Designing a minibinder for a bacterial FAS1-like dehydratase domain

The target was a bacterial FAS1-like dehydratase domain-containing protein: MEKTITLNAITEKEVELFRKATLTEAPEFPLTFATRFRELEFALLTDLKVDIQQLLHTDQSYVYHAPLKVGDVPEITTRIKENREKRGMQFVVLETLVKSGGELKITSEAQMVIRLKQGDSP

The starting binder had 64 residues: QPQELRINADGIITYRDKDGNVYEVPADESVEYSDKPKKAKRAKGLKGFKAAFRLMNADIAAFQ

Backbone model:
Amino acid sequence: MEKTITLNAITEKEVELFRKATLTEAPEFPLTFATRFRELEFALLTDLKVDIQQLLHTDQSYVYHAPLKVGDVPEITTRIKENREKRGMQFVVLETLVKSGGELKITSEAQMVIRLKQGDSP
Amino acid sequence: QPQELRINADGIITYRDKDGNVYEVPADESVEYSDKPKKAKRAKGLKGFKAAFRLMNADIAAFQ
């Protein structure tokens, strides 16, 4: 299961907000901007119909292959890399690829554990 | 060498910079008592990263 979206071009206003949050000086691109690219993770979790109140976000990683810049148009692809059930728990791994102009900029991975509701008729 | 940011279930943030140096930022505390150590520039970047990961957690809560 996979979703793709193209976002609006990155604006200077957005970048400056994240620079202030990370105390990053221009012209460096703030690494924390990558947290903006997680929206398809939530969309896929919605499609999986997981009980969000039972969801624990156990790990998140971002690998930065190349810098983004103002004016880049992010192309986001998020996929379910793993979805397993084991002993009343569901283990979900979501992988996101962030591209601009066909070049891979960021790979991110989110790990989720969902406590499944135990049946009342065991 | 690519940079990497990671946060685990305990809220510990790991950052690997372009030179391969690895830093850990303990949950809640390191930014506040980091009395401006020699790594102040990296501490500034890690402080902002921790704030961004808190926004991530807020996004999950709002999704609920």

The site combined a target strand, running from H57 to Y64, with nearby helices bearing T32, T35, R38 and F42. The binder's first strand paired with the target strand through backbone hydrogen bonds, while its helix lay against target T32, R38, F42, H57 and Q60. Nothing was assayed: all structures and effects on binding were predicted by a model. Mutations always refer to the binder.

1. Under Q3→W in the opening loop and F53→T in the helix, predicted affinity went down. Binder Q3 had packed against target Y64 and hydrogen-bonded to its backbone, whereas F53 had no consistent contact. The variant could not be placed reliably on the target, so neither the added bulk nor the lost ring could be singled out.

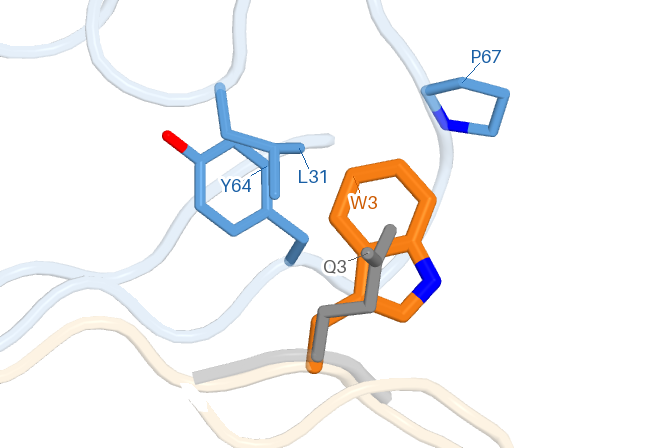
Q3→W beside target L31, Y64 and P67, with the old side chain gray, the new one orange and target residues blue. Each close-up shows one of several predicted models, with close polar atoms joined by dashes; the text counts only contacts that most of the models share.

2. Swapped into the starting design, Q3→Y and the helix mutation I60→L impaired modelled binding. These positions had touched target Y64 and H57, respectively. Leucine keeps isoleucine's size but moves its branch, while tyrosine adds a ring. The binding geometry became uncertain, leaving the cause unresolved.

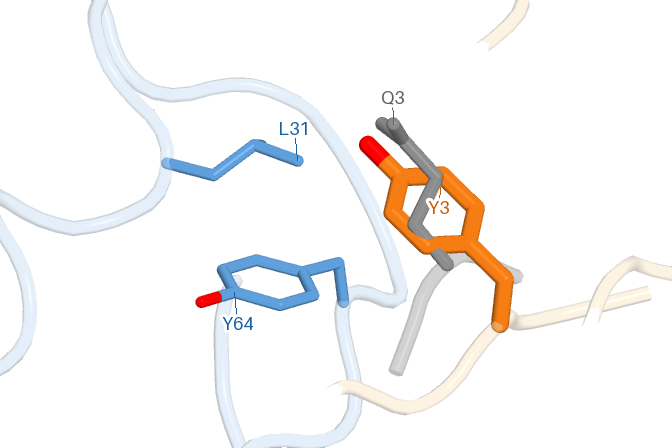
Q3→Y with target L31 and Y64.

3. Introduced together in the first strand, R6→K and I7→N produced a predicted loss in binding. Binder R6 had formed a salt bridge with target D59, and I7 had paired with and packed against target Q60. Asparagine favors strands less than isoleucine and might have loosened the pairing, but no dependable complex emerged to check this.

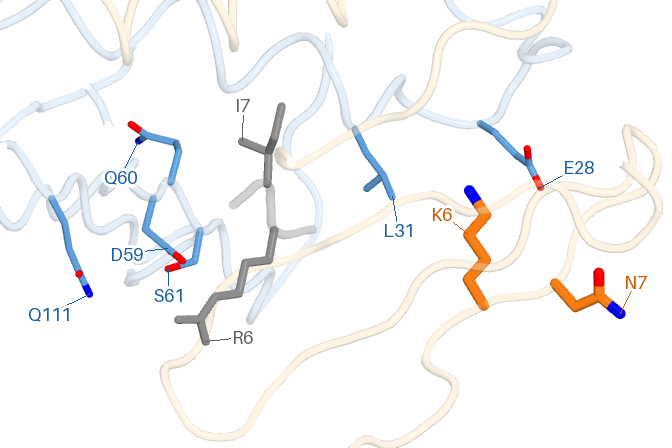
R6→K and I7→N, laid onto the earlier design's pose, near target D59, Q60 and S61.

4. Taken as a pair, the strand mutations E4→W and I7→L appeared to disfavor binding in the model. The original residues had rested on target V63 and Q60, respectively. Both replacements were hydrophobic, yet the variant found no convincing position on the target.

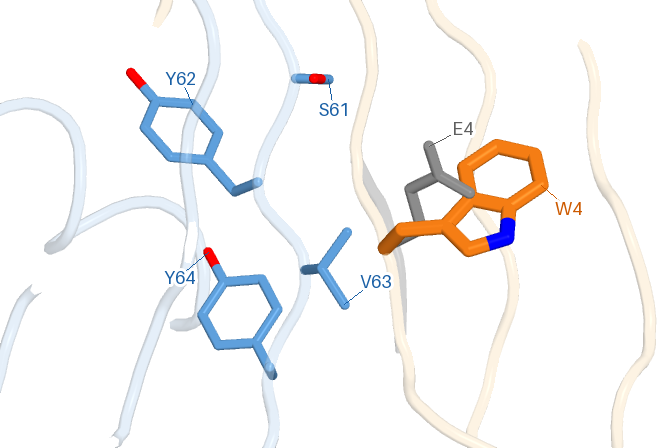
E4→W beside target S61 to Y64.

5. For G45→E and G48→S, both in the helix, the predicted outcome was a gain of affinity. Binder position 45 stayed clear of the target. G48 had only grazed target T22 and T32, whereas S48 packed against target T24. Binder A52 also gained contact with target T22, and binder I60 with target R38. Replacing flexible glycines may have steadied the helix, though the two contributions could not be separated. This became the best design so far.

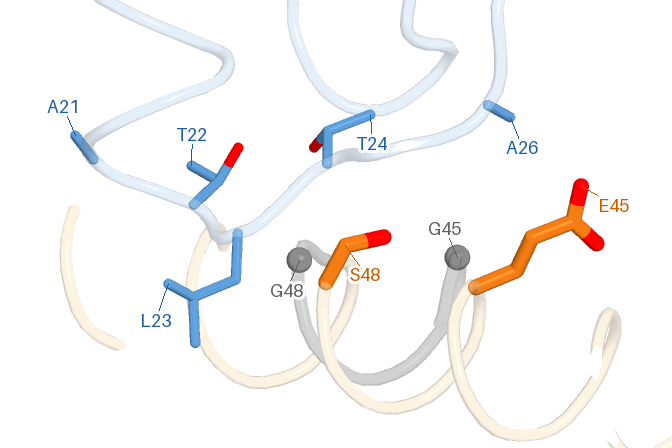
G48→S and G45→E with the target stretch A21 to T24.

6. Under E4→Y alone, predicted affinity went up. The glutamate had touched target V63, and the tyrosine covered both V63 and S61. Those side chains project from the same face of the strand, where a flat ring could plausibly lie across them. The backbone of binder Q64 also gained a hydrogen bond to target Q53. Y4 was carried forward alongside E45 and S48.

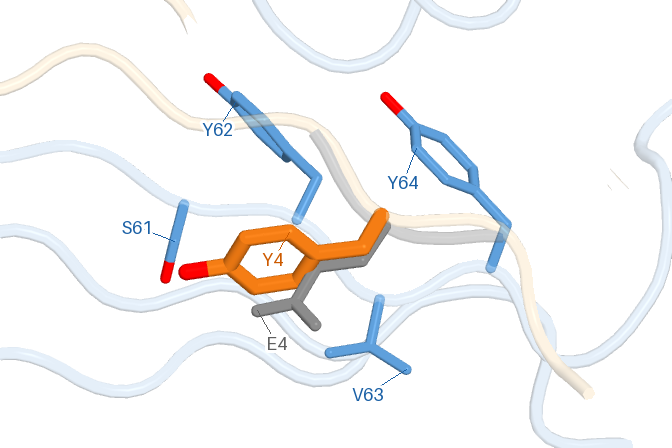
E4→Y beside target S61 to Y64.

7. Swapped into the best design so far, R6→K and F53→M greatly impaired modelled binding. K6 preserved the salt bridge to target D59 and the packing on S61. Binder F53 had by now settled against target T35 and Y62, but methionine merely brushed T35. Binder M56 also lost its hydrogen bond to target R38 and its contact with H57. The changed contacts pointed toward the missing ring, without clearing the lysine.

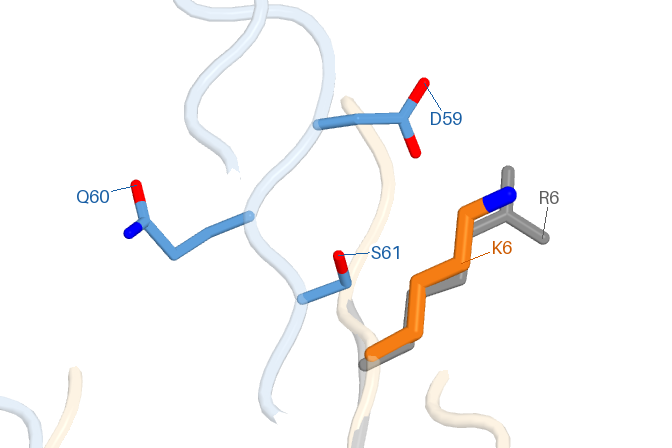
R6→K with target D59, Q60 and S61.

8. Introduced together, R6→P and the helix mutation A52→V produced a large predicted loss in binding. No trustworthy complex remained. Proline cannot replace arginine's salt bridge to target D59, and it disrupts strands. Valine added branching where binder A52 had fitted against target T22 and T32. Either could have been responsible.

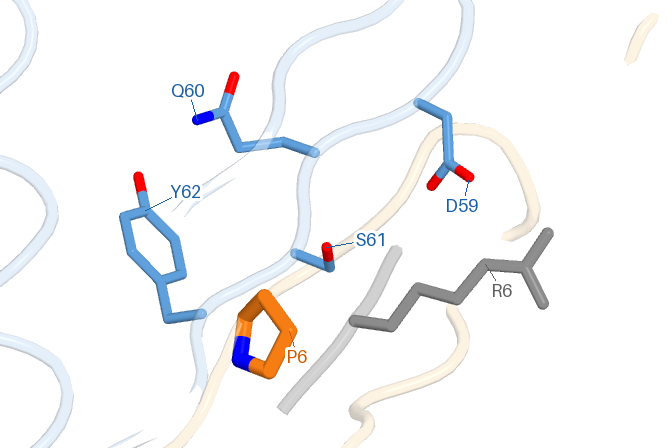
R6→P beside target D59 to Y62.

9. Taken on its own, M56→Y in the helix appeared strongly to disfavor binding in the model. Methionine had nestled among target T35, R38, H57 and Q60, with its backbone hydrogen-bonded to R38. Tyrosine only skimmed H57, and binder P2, S48 and L55 lost contacts too. The pocket probably suited a slender, flexible chain, with the rigid ring shifting the whole binder.

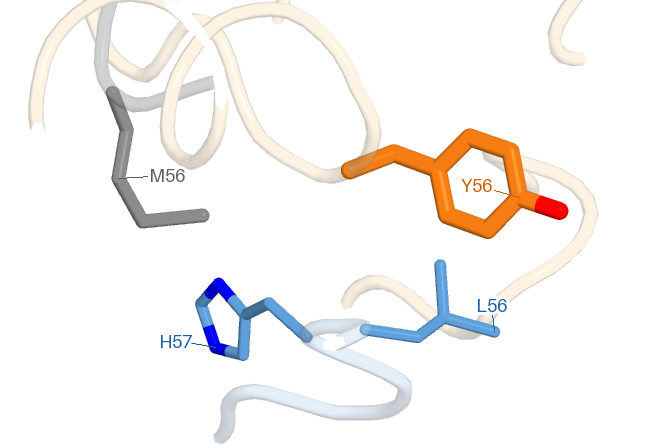
M56→Y near target L56 and H57, with the old binder laid onto the new pose.

10. For Y4→W and I7→V, the predicted outcome was a loss of affinity. V7 retained the backbone pairing with target Q60. W4 still touched target V63 but no longer S61, and binder Q64 lost hydrogen bonds to target Q53 and L55. Both variants containing W4 had fared worse, but both also altered I7, so tryptophan's role stayed uncertain.

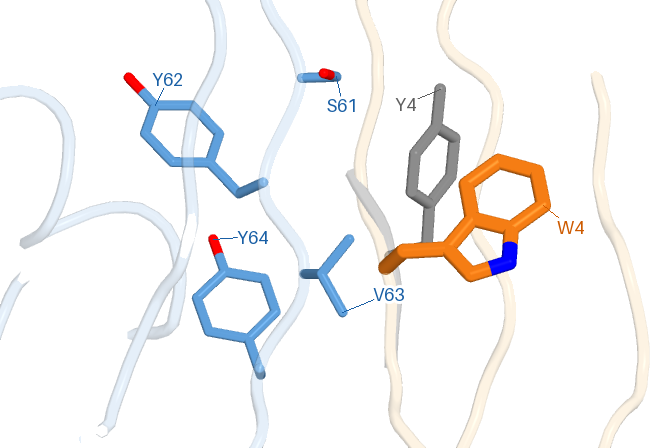
Y4→W beside target S61 to Y64.

11. Under Q3→V, predicted affinity went down sharply. Like glutamine, valine packed against target L31 and Y64 and kept the backbone bond to Y64. At the far end of the binder, Q64 lost its hydrogen bonds to target Q53 and L55. The local contacts did not explain so large a drop.

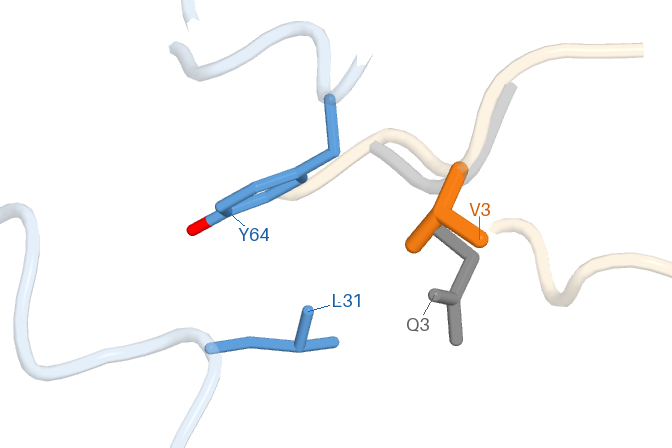
Q3→V with target L31 and Y64.

12. Swapped into the best design so far, Q3→K and Y4→F severely impaired modelled binding. K3 still met target L31 and Y64, and F4 still covered target S61 and V63. The variant added a charge and removed a hydroxyl, but the contacts offered no explanation. Every variant that replaced Q3 had now done worse.

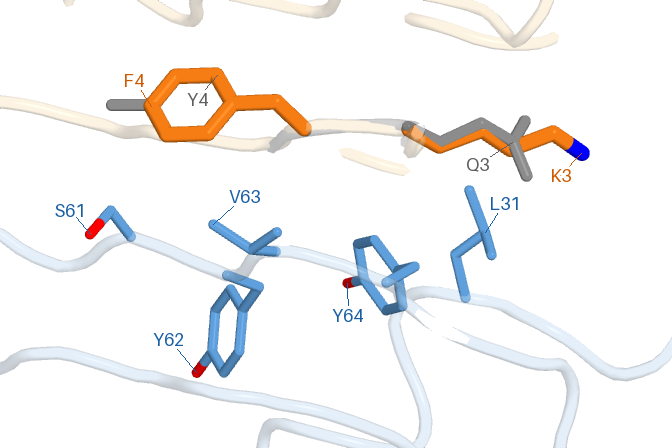
Q3→K and Y4→F with target L31 and S61 to Y64.

13. Introduced together, L5→A in the strand and F63→A near the helix end produced a large predicted loss in binding. A5 kept the backbone bond to target Y62 but lost leucine's packing on Y64. Binder F63 had lain against target F42, L45 and I52, whereas alanine scarcely reached the surface. Stripping hydrophobic cover from both places was the likely cost.

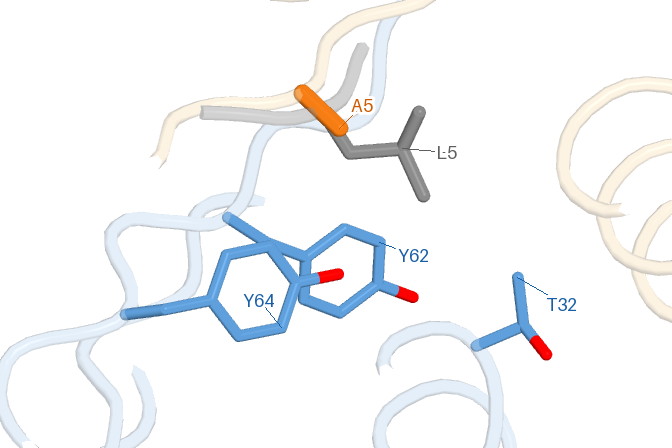
L5→A with target T32, Y62 and Y64.

14. Taken on its own, F49→S in the helix appeared strongly to disfavor binding in the model. Phenylalanine had packed against target T32, and with serine the complex could no longer be modelled reliably. The ring may have supported the binder's own fold as well as the interface.

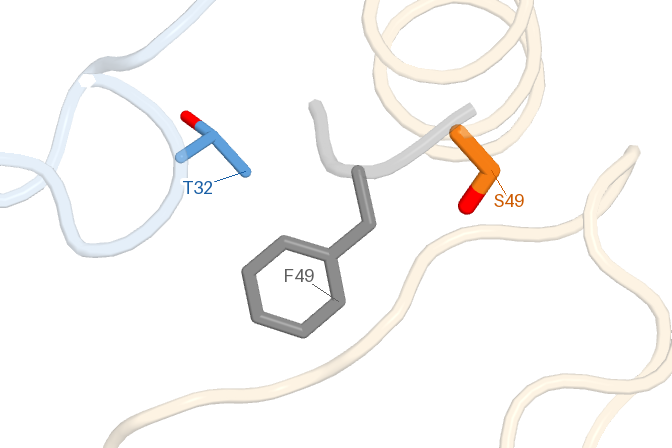
F49→S, laid onto the earlier design's pose, near target T32.

15. For Y4→R and the helix mutation D59→Q, the predicted outcome was a gain of affinity. R4 kept contact with target V63 but gave up S61. The binder's aspartate had hardly reached target F42, whereas the longer, neutral glutamine packed against it and hydrogen-bonded to the backbone of target T35. These contacts suggested a benefit from Q59, though it was never tried alone. Both mutations were carried forward.

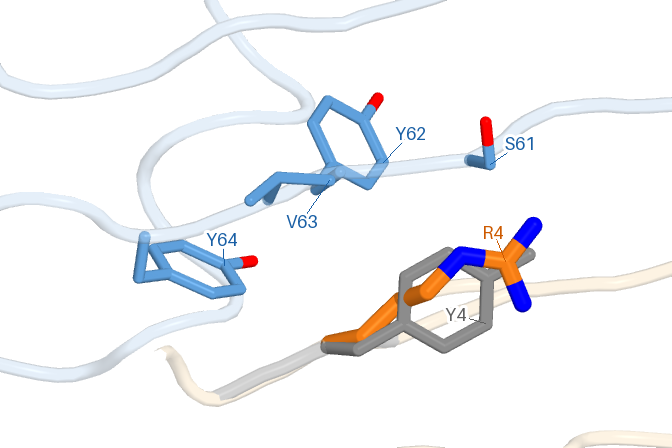
Y4→R beside target S61 to Y64.

16. Under A9→S, just after the first strand, and F63→L, predicted affinity fell steeply. S9 preserved alanine's packing and backbone bond with target T58. L63 kept target F42 but lost I52, and binder A52, F53 and L55 each lost a contact. As with A63, a smaller side chain may have let the helix slip, although neither mutation at this position was isolated.

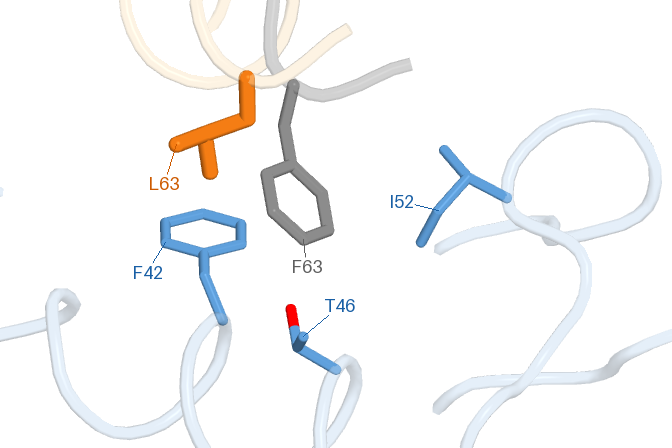
F63→L with target F42, T46 and I52.

The best design overall was variant 15, which differed from the start by E4→R, G45→E, G48→S and D59→Q. Its predicted binding was far better, and its interface was modelled with confidence: QPQRLRINADGIITYRDKDGNVYEVPADESVEYSDKPKKAKRAKELKSFKAAFRLMNAQIAAFQ

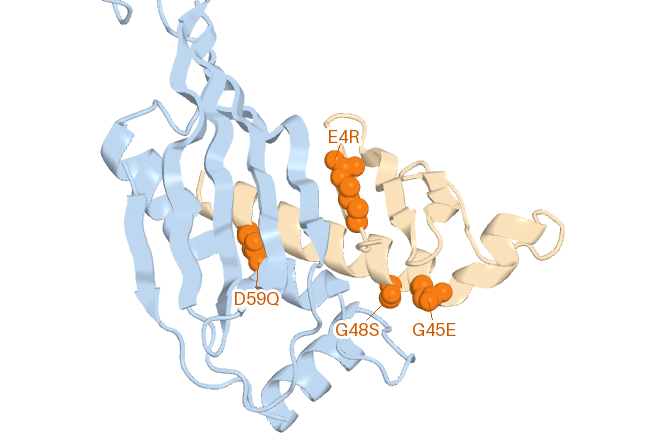
The final complex, with the target pale blue, the binder pale orange and side chains that differ from the start as orange spheres.

Against this target, the predictions favored a binder whose positions 3, 5, 7 and 9 paired through the backbone with target Y64, Y62, Q60 and T58. Along that edge they favored Q3, hydrophobic L5 and I7, and R6 opposite target D59. Position 4 accommodated tyrosine or, together with Q59, arginine.

On the binder's helix, they favored flexible M56 in the pocket by target R38 and H57, small A52 against target T22 and T32, and phenylalanines at 49, 53 and 63. E45 and S48 were jointly preferred to glycines, and neutral Q59 suited the surface at target T35 and F42. The clearest changes to avoid, each predicted to be costly on its own, were valine at 3, serine at 49 and tyrosine at 56. Evidence against proline in the strand or smaller side chains at 5, 53 and 63 came only from paired mutations.